Student: The target is the bacterial addiction module toxin RelE: MPARLNSSHSGRQYLYTARFLRSLKKCDEGVQNDIIQAVKLFEQGTNNRKLELHKLHGKFKGWYAFSANFTYRVVLRIDKKTTYYLDAGTHEVYE

The starting design is a 90-residue minibinder: MKMTKKQIEAAYELIDDILFQYDFSDKKHKKKFVKKIKKVMYSGGLKEYPPEVAEAFKNLLKAVKEGPEEDFKEVMKAGNRLFELLEEQE

A model of the two together, with the target as the first chain:
């Protein structure tokens, strides 16, 4: 094993807030599937441009979002070793 | 025993403030959020909350107050537990 471990996405932990899970549960089945697939793609670590991963601004400054589909965004906080999924909502709320 | 709608909304706002805005690497944030938790926790008195909710508030306070800088996970777990209990109160 290498003497130095790069703490990039290979060792990254992904945690889900109750708010995110509640928002996911409230979506219809098609949107739920889109969000789940987008999360899986994001966690692979190489799909950031395809998902349009970007920083949020204004009152959401310091957070990130990526697209689950044309309408829905997944909102997240990215710390050094851990990603927290904070919410799923429409682009009208998270722009 | 059941929480009022106002109490439930205040508790949801507290959880959001912590999960979205708490910087566990900043000691001033820790002090600020300990005060915020206590304000919400004692606004109606702990005896006026269901026992499980009162315990969840205490656990959240402990996680923020005593948690190591690198261990936001305990704060998130405590916040998630309280959130789930609030859903049962709705």

Where do they meet?

Tutor: Binder helices 1 and 4 cover a target helix carrying A18, R19 and R22, and strands carrying L15, R77, D79 and Y84. All structures and binding changes here are computed, not measured in a laboratory.

Student: With the start as our working design, what do the replacements K73E, N80Q and F83Y do?

Tutor: The modelled interaction gets much weaker, so none is kept. Originally, binder K73 rests on target L15, binder N80 hydrogen-bonds to the target backbone at Y16 and A18, and binder F83 covers the target helix. Longer glutamine might spoil those bonds, but the variant has no reliable pose to check.

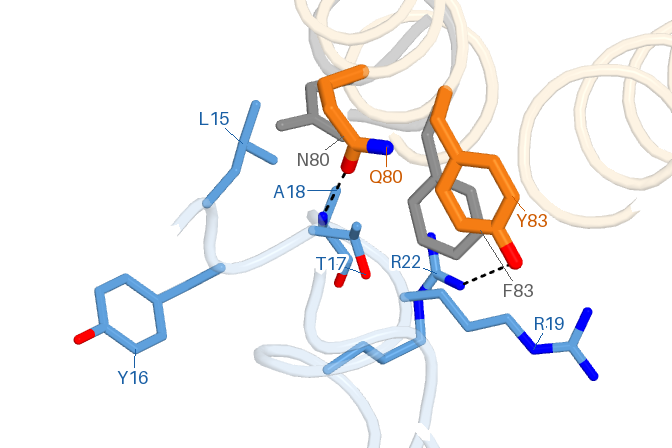
Binder N80Q and F83Y near target Y16, A18 and R22, with old side chains gray, new ones orange and target residues blue. Here and below, any dashes link polar atoms that lie close in one sampled model; the text counts only contacts that most of the models share.

Student: What about F72I, K73S and E87A?

Tutor: This variant scores about level with the working design, which stays. Binder I72 adds packing against target R77 and D79, while binder positions 73 and 76 leave target L15, and alanine loses the salt bridge to target R22. Gains and losses may cancel.

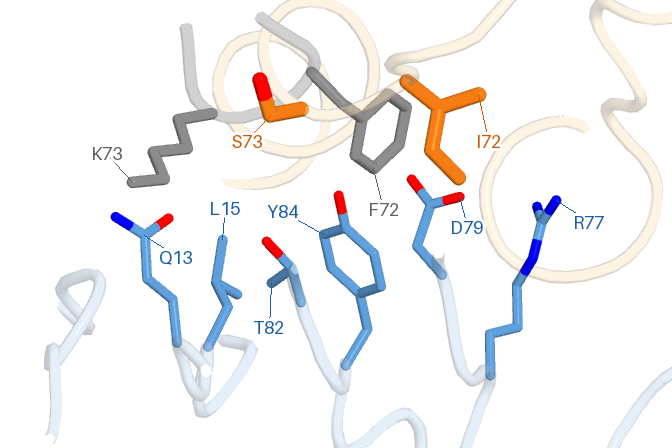
Binder F72I and K73S near target L15, R77, D79 and Y84.

Student: And D23E with E90W?

Tutor: The pair underperforms in silico and is dropped. Binder D23 only grazes target R77, whereas binder E90 forms a salt bridge with target R22. Removing that charge is a plausible cost, though the new placement is uncertain.

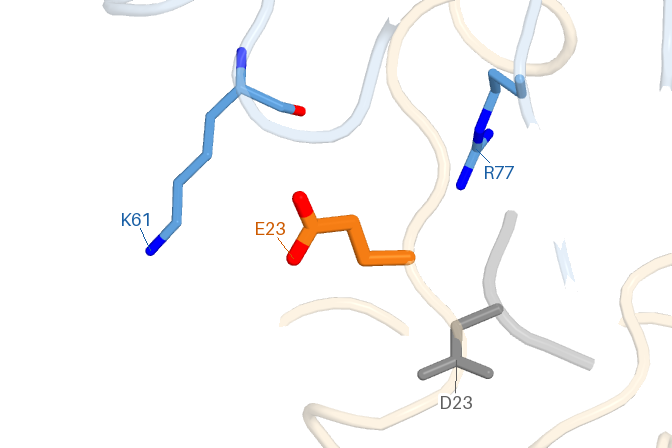
Binder D23E near target K61 and R77.

Student: How do H29G and N80D fare?

Tutor: They are predicted to stabilize the complex, and both enter the working design. Binder position 29 has no lasting target contact either way. Binder D80 keeps the hydrogen bond to target A18's backbone but loses the one to Y16, and binder L19 gains packing on target R19. An acid may suit this arginine-rich surface, but neither replacement is tested alone.

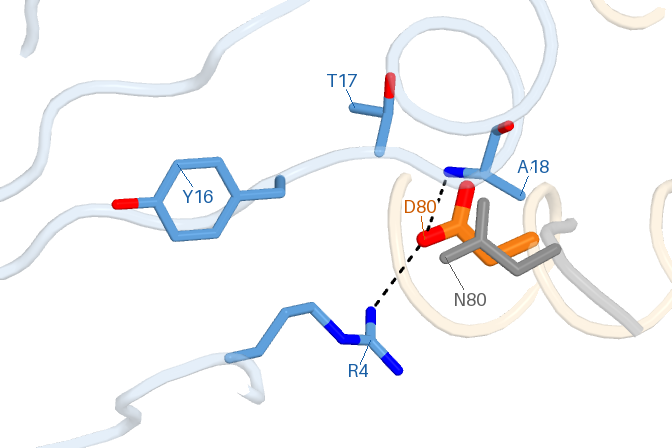
Binder N80D near target R4, Y16, T17 and A18.

Student: What happens with F72I, K73L and F83Y?

Tutor: The modelled interaction gets much stronger, making this the working design. Binder position 73 trades target Q13 and L15 for packing on L5 and Y84, plus a backbone hydrogen bond to Y84. Leucine plausibly suits that hydrophobic patch. Binder I72 stays against target Y84, and binder Y83 against the target helix. Both also appear in discarded variants, so context seems to matter, and the credit is shared.

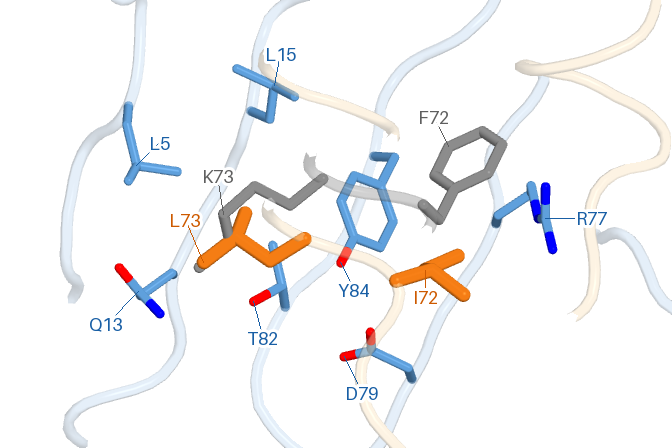
Binder K73L and F72I near target L5, Q13, L15 and Y84.

Student: What comes of I72N and M76L?

Tutor: The variant scores far below the working design and is set aside. Binder I72 and M76 both lean on target Y84. A polar amide and a branched leucine may fit that ring poorly, although no dependable pose shows how.

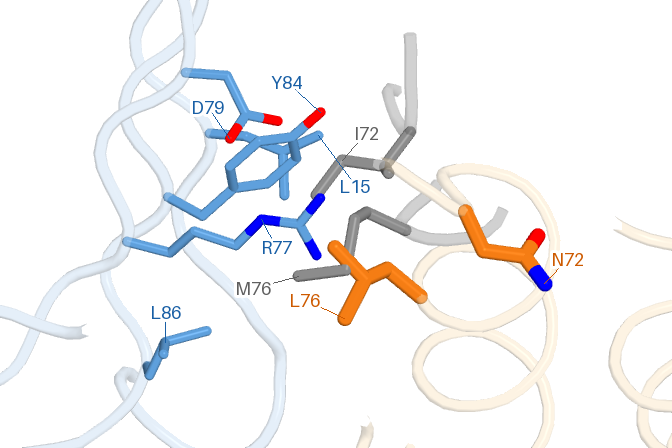
Binder M76L and I72N near target L15, R77 and Y84.

Student: And Y49V with D80N?

Tutor: They are predicted to destabilize the complex greatly, so neither stays. Binder Y49 makes no steady target contact, but binder D80 now has a salt bridge to target R4, which neutral asparagine cannot form. The variant cannot be placed confidently, and Y49V could also disturb the binder's fold.

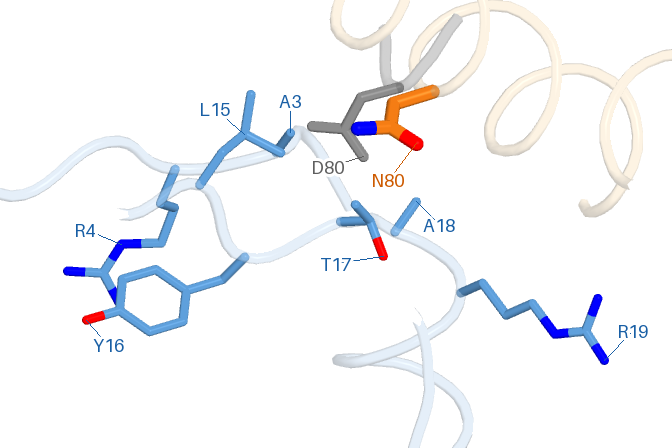
Binder D80N near target R4, T17 and A18.

Student: What do E87W and E90W do?

Tutor: They underperform badly in silico and are discarded. Both binder glutamates form salt bridges with target R22. Binder W87 still lies against that arginine, but binder W90 finds no steady partner, and binder Y12 loses its hydrogen bond to it. Bulk seems a poor substitute for charge here.

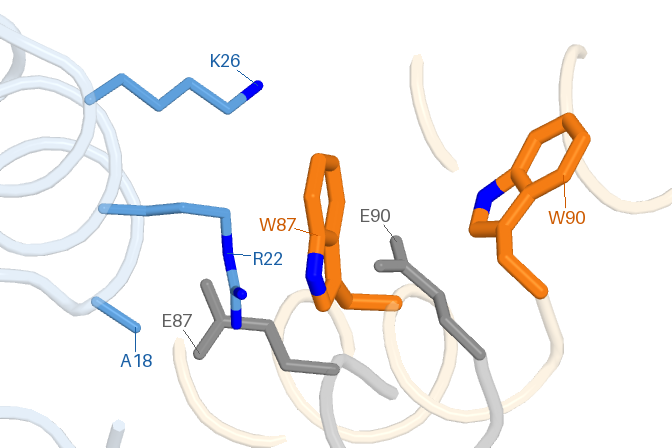
Binder E87W and E90W near target A18, R22 and K26.

Student: How about I8K, Q21N and L73S?

Tutor: Predicted binding gets much weaker, and the working design stands. Binder position 8 stays off the interface, and 21 at its fringe. Binder S73 retains the backbone bond to target Y84 but loses leucine's packing on target L5 and Y84, a likely cost. Binder Y12 also lets go of target R22.

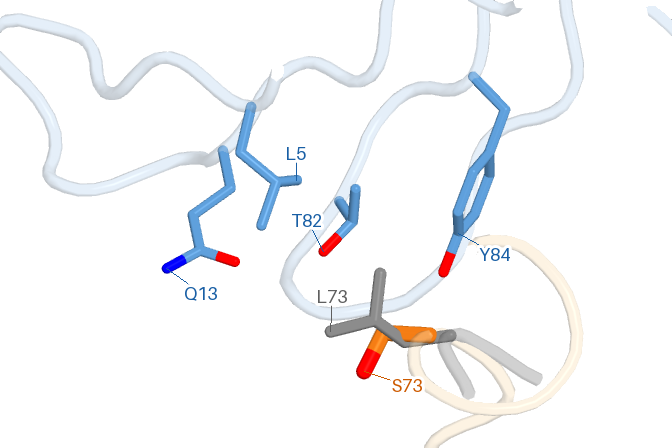
Binder L73S near target L5, Q13, T82 and Y84.

Student: What follows from R81Y and Y83F?

Tutor: This variant scores far lower and is not kept. Binder Y81 reaches target M1, but binder F83 no longer touches target R22, which also loses its bonds to binder Y12 and E90. The tyrosine hydroxyl may help organize that cluster, yet phenylalanine supports it in the starting design, so R81Y may share the blame.

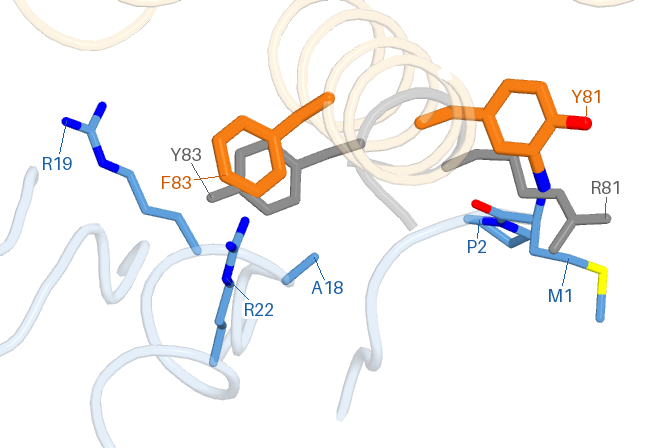
Binder Y83F and R81Y near target M1, A18, R19 and R22.

Student: And E70G with Y83L?

Tutor: A large destabilization is predicted, so both are dropped. Binder E70 has no regular target partner, while binder Y83 spans target A18, R19 and R22. Leucine may lack the breadth to cover them, or glycine may loosen the binder loop. No trustworthy pose settles it.

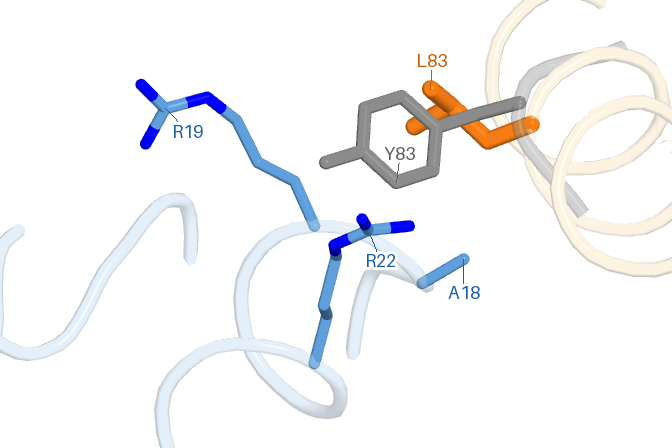
Binder Y83L, laid onto the earlier design's pose, near target A18, R19 and R22.

Student: What about Y12W, D71R and M76H?

Tutor: The modelled interaction weakens sharply, and none carries forward. Binder D71 lies near target D79, so reversing its charge looks helpful on paper. However, the other replacements alter binder Y12, which hydrogen-bonds to target R22, and binder M76, which rests on target Y84. With the pose unresolved, the cause remains open.

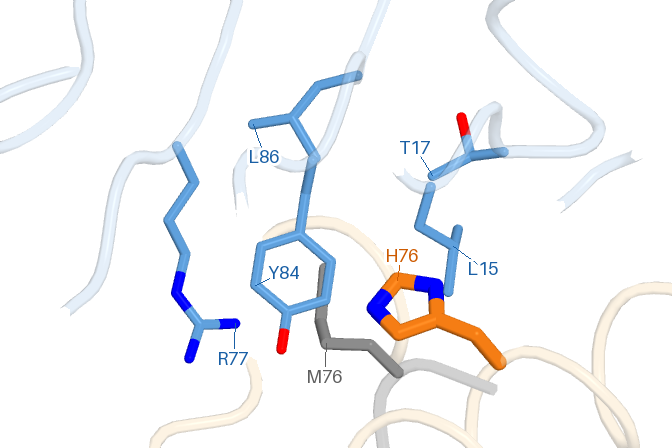
Binder M76H near target L15, R77 and Y84.

Student: What does F24E do alone?

Tutor: It outperforms the working design in silico and is adopted. Binder F24 has no steady target contact by now. Glutamate sits near the like-charged target D79, which hardly explains a gain, but binder I72 acquires a backbone hydrogen bond to that same residue. The benefit may be indirect, through how the binder's loops settle.

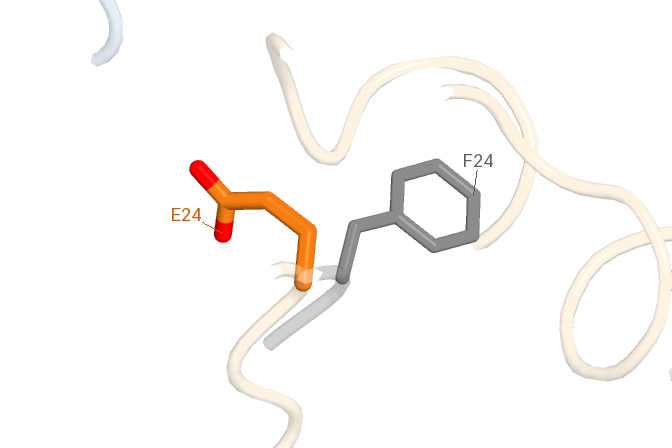
Binder F24E, with no target residue close enough to be drawn.

Student: And I8R, V34S and K77A?

Tutor: They score far below the working design and are left behind. Binder I8 and V34 have no lasting target contacts, and binder K77 merely brushes target L15, so contacts do not explain why no convincing pose emerges. Losing hydrophobic side chains might unsettle the binder's fold.

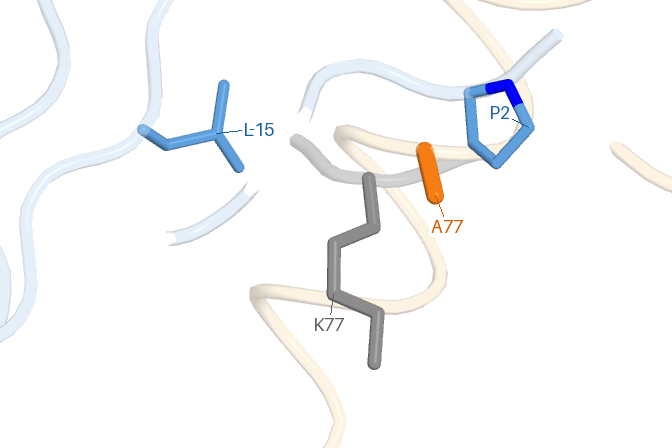
Binder K77A near target P2 and L15.

Student: How do E9D, Q21N and L86V fare?

Tutor: The modelled interaction gets stronger, and all three join the working design. Binder positions 9 and 86 lack steady target contacts before and after. Binder position 21 gives up a hydrogen bond to target K59's backbone, and binder F20 leaves target F60. Nothing there accounts for the improvement.

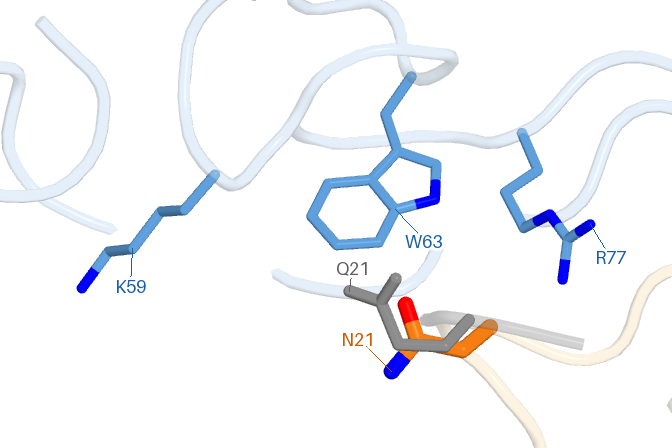
Binder Q21N near target K59, W63 and R77.

Student: What happens with Y22F, L73K and M76A?

Tutor: The variant underperforms heavily in silico and is not adopted. Binder F22 keeps its backbone bond to target R77, but binder L19 loses its own. Binder K73 reaches target L5 and Q13 while giving up packing on Y84, where binder A76 offers less surface than methionine. Thinner coverage of that ring may outweigh a new salt bridge from binder E24 to target R77.

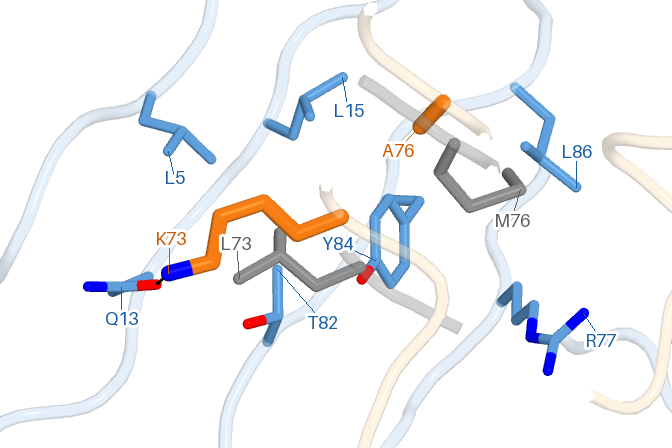
Binder L73K and M76A near target L5, Q13, R77 and Y84.

Student: Which design comes out best overall?

Tutor: The one carrying E9D, Q21N, F24E, H29G, F72I, K73L, N80D, F83Y and L86V. It scores far above the start, with a confidently predicted interface: MKMTKKQIDAAYELIDDILFNYDESDKKGKKKFVKKIKKVMYSGGLKEYPPEVAEAFKNLLKAVKEGPEEDILEVMKAGDRLYELVEEQE

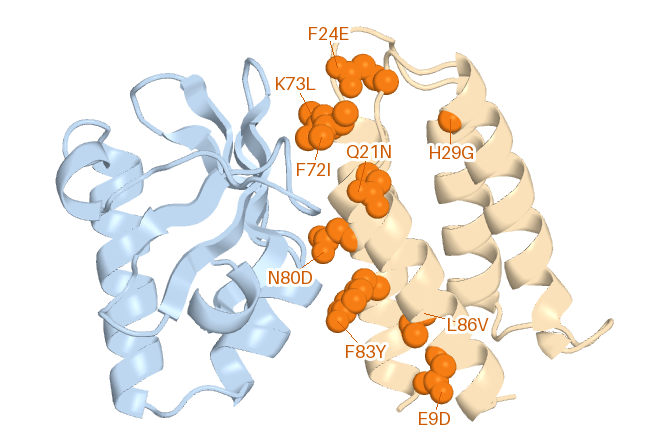
The whole final complex, with the target pale blue, the binder pale orange and side chains that differ from the start as orange spheres.

Student: So what does this target want from a binder?

Tutor: The predictions favor acids facing its arginines: binder D16 at target R19, binder D80 and E84 at target R4, and binder E87 and E90 at target R22, where binder Y12 adds a hydrogen bond.

They also favor hydrophobic binder I72, L73 and M76 around target Y84, an aromatic ring at binder 83 across the target helix, preferably tyrosine in this setting, and binder F20 against target R19, W63 and L86. Backbone hydrogen bonds tie binder L19, F20 and Y22 to target R77.

They disfavor polar or small side chains in that hydrophobic cluster, a neutral residue at binder 80, leucine at 83 and tryptophans replacing the acids at 87 and 90. These lessons come from combined replacements, so they are firmer for each patch than for any single residue.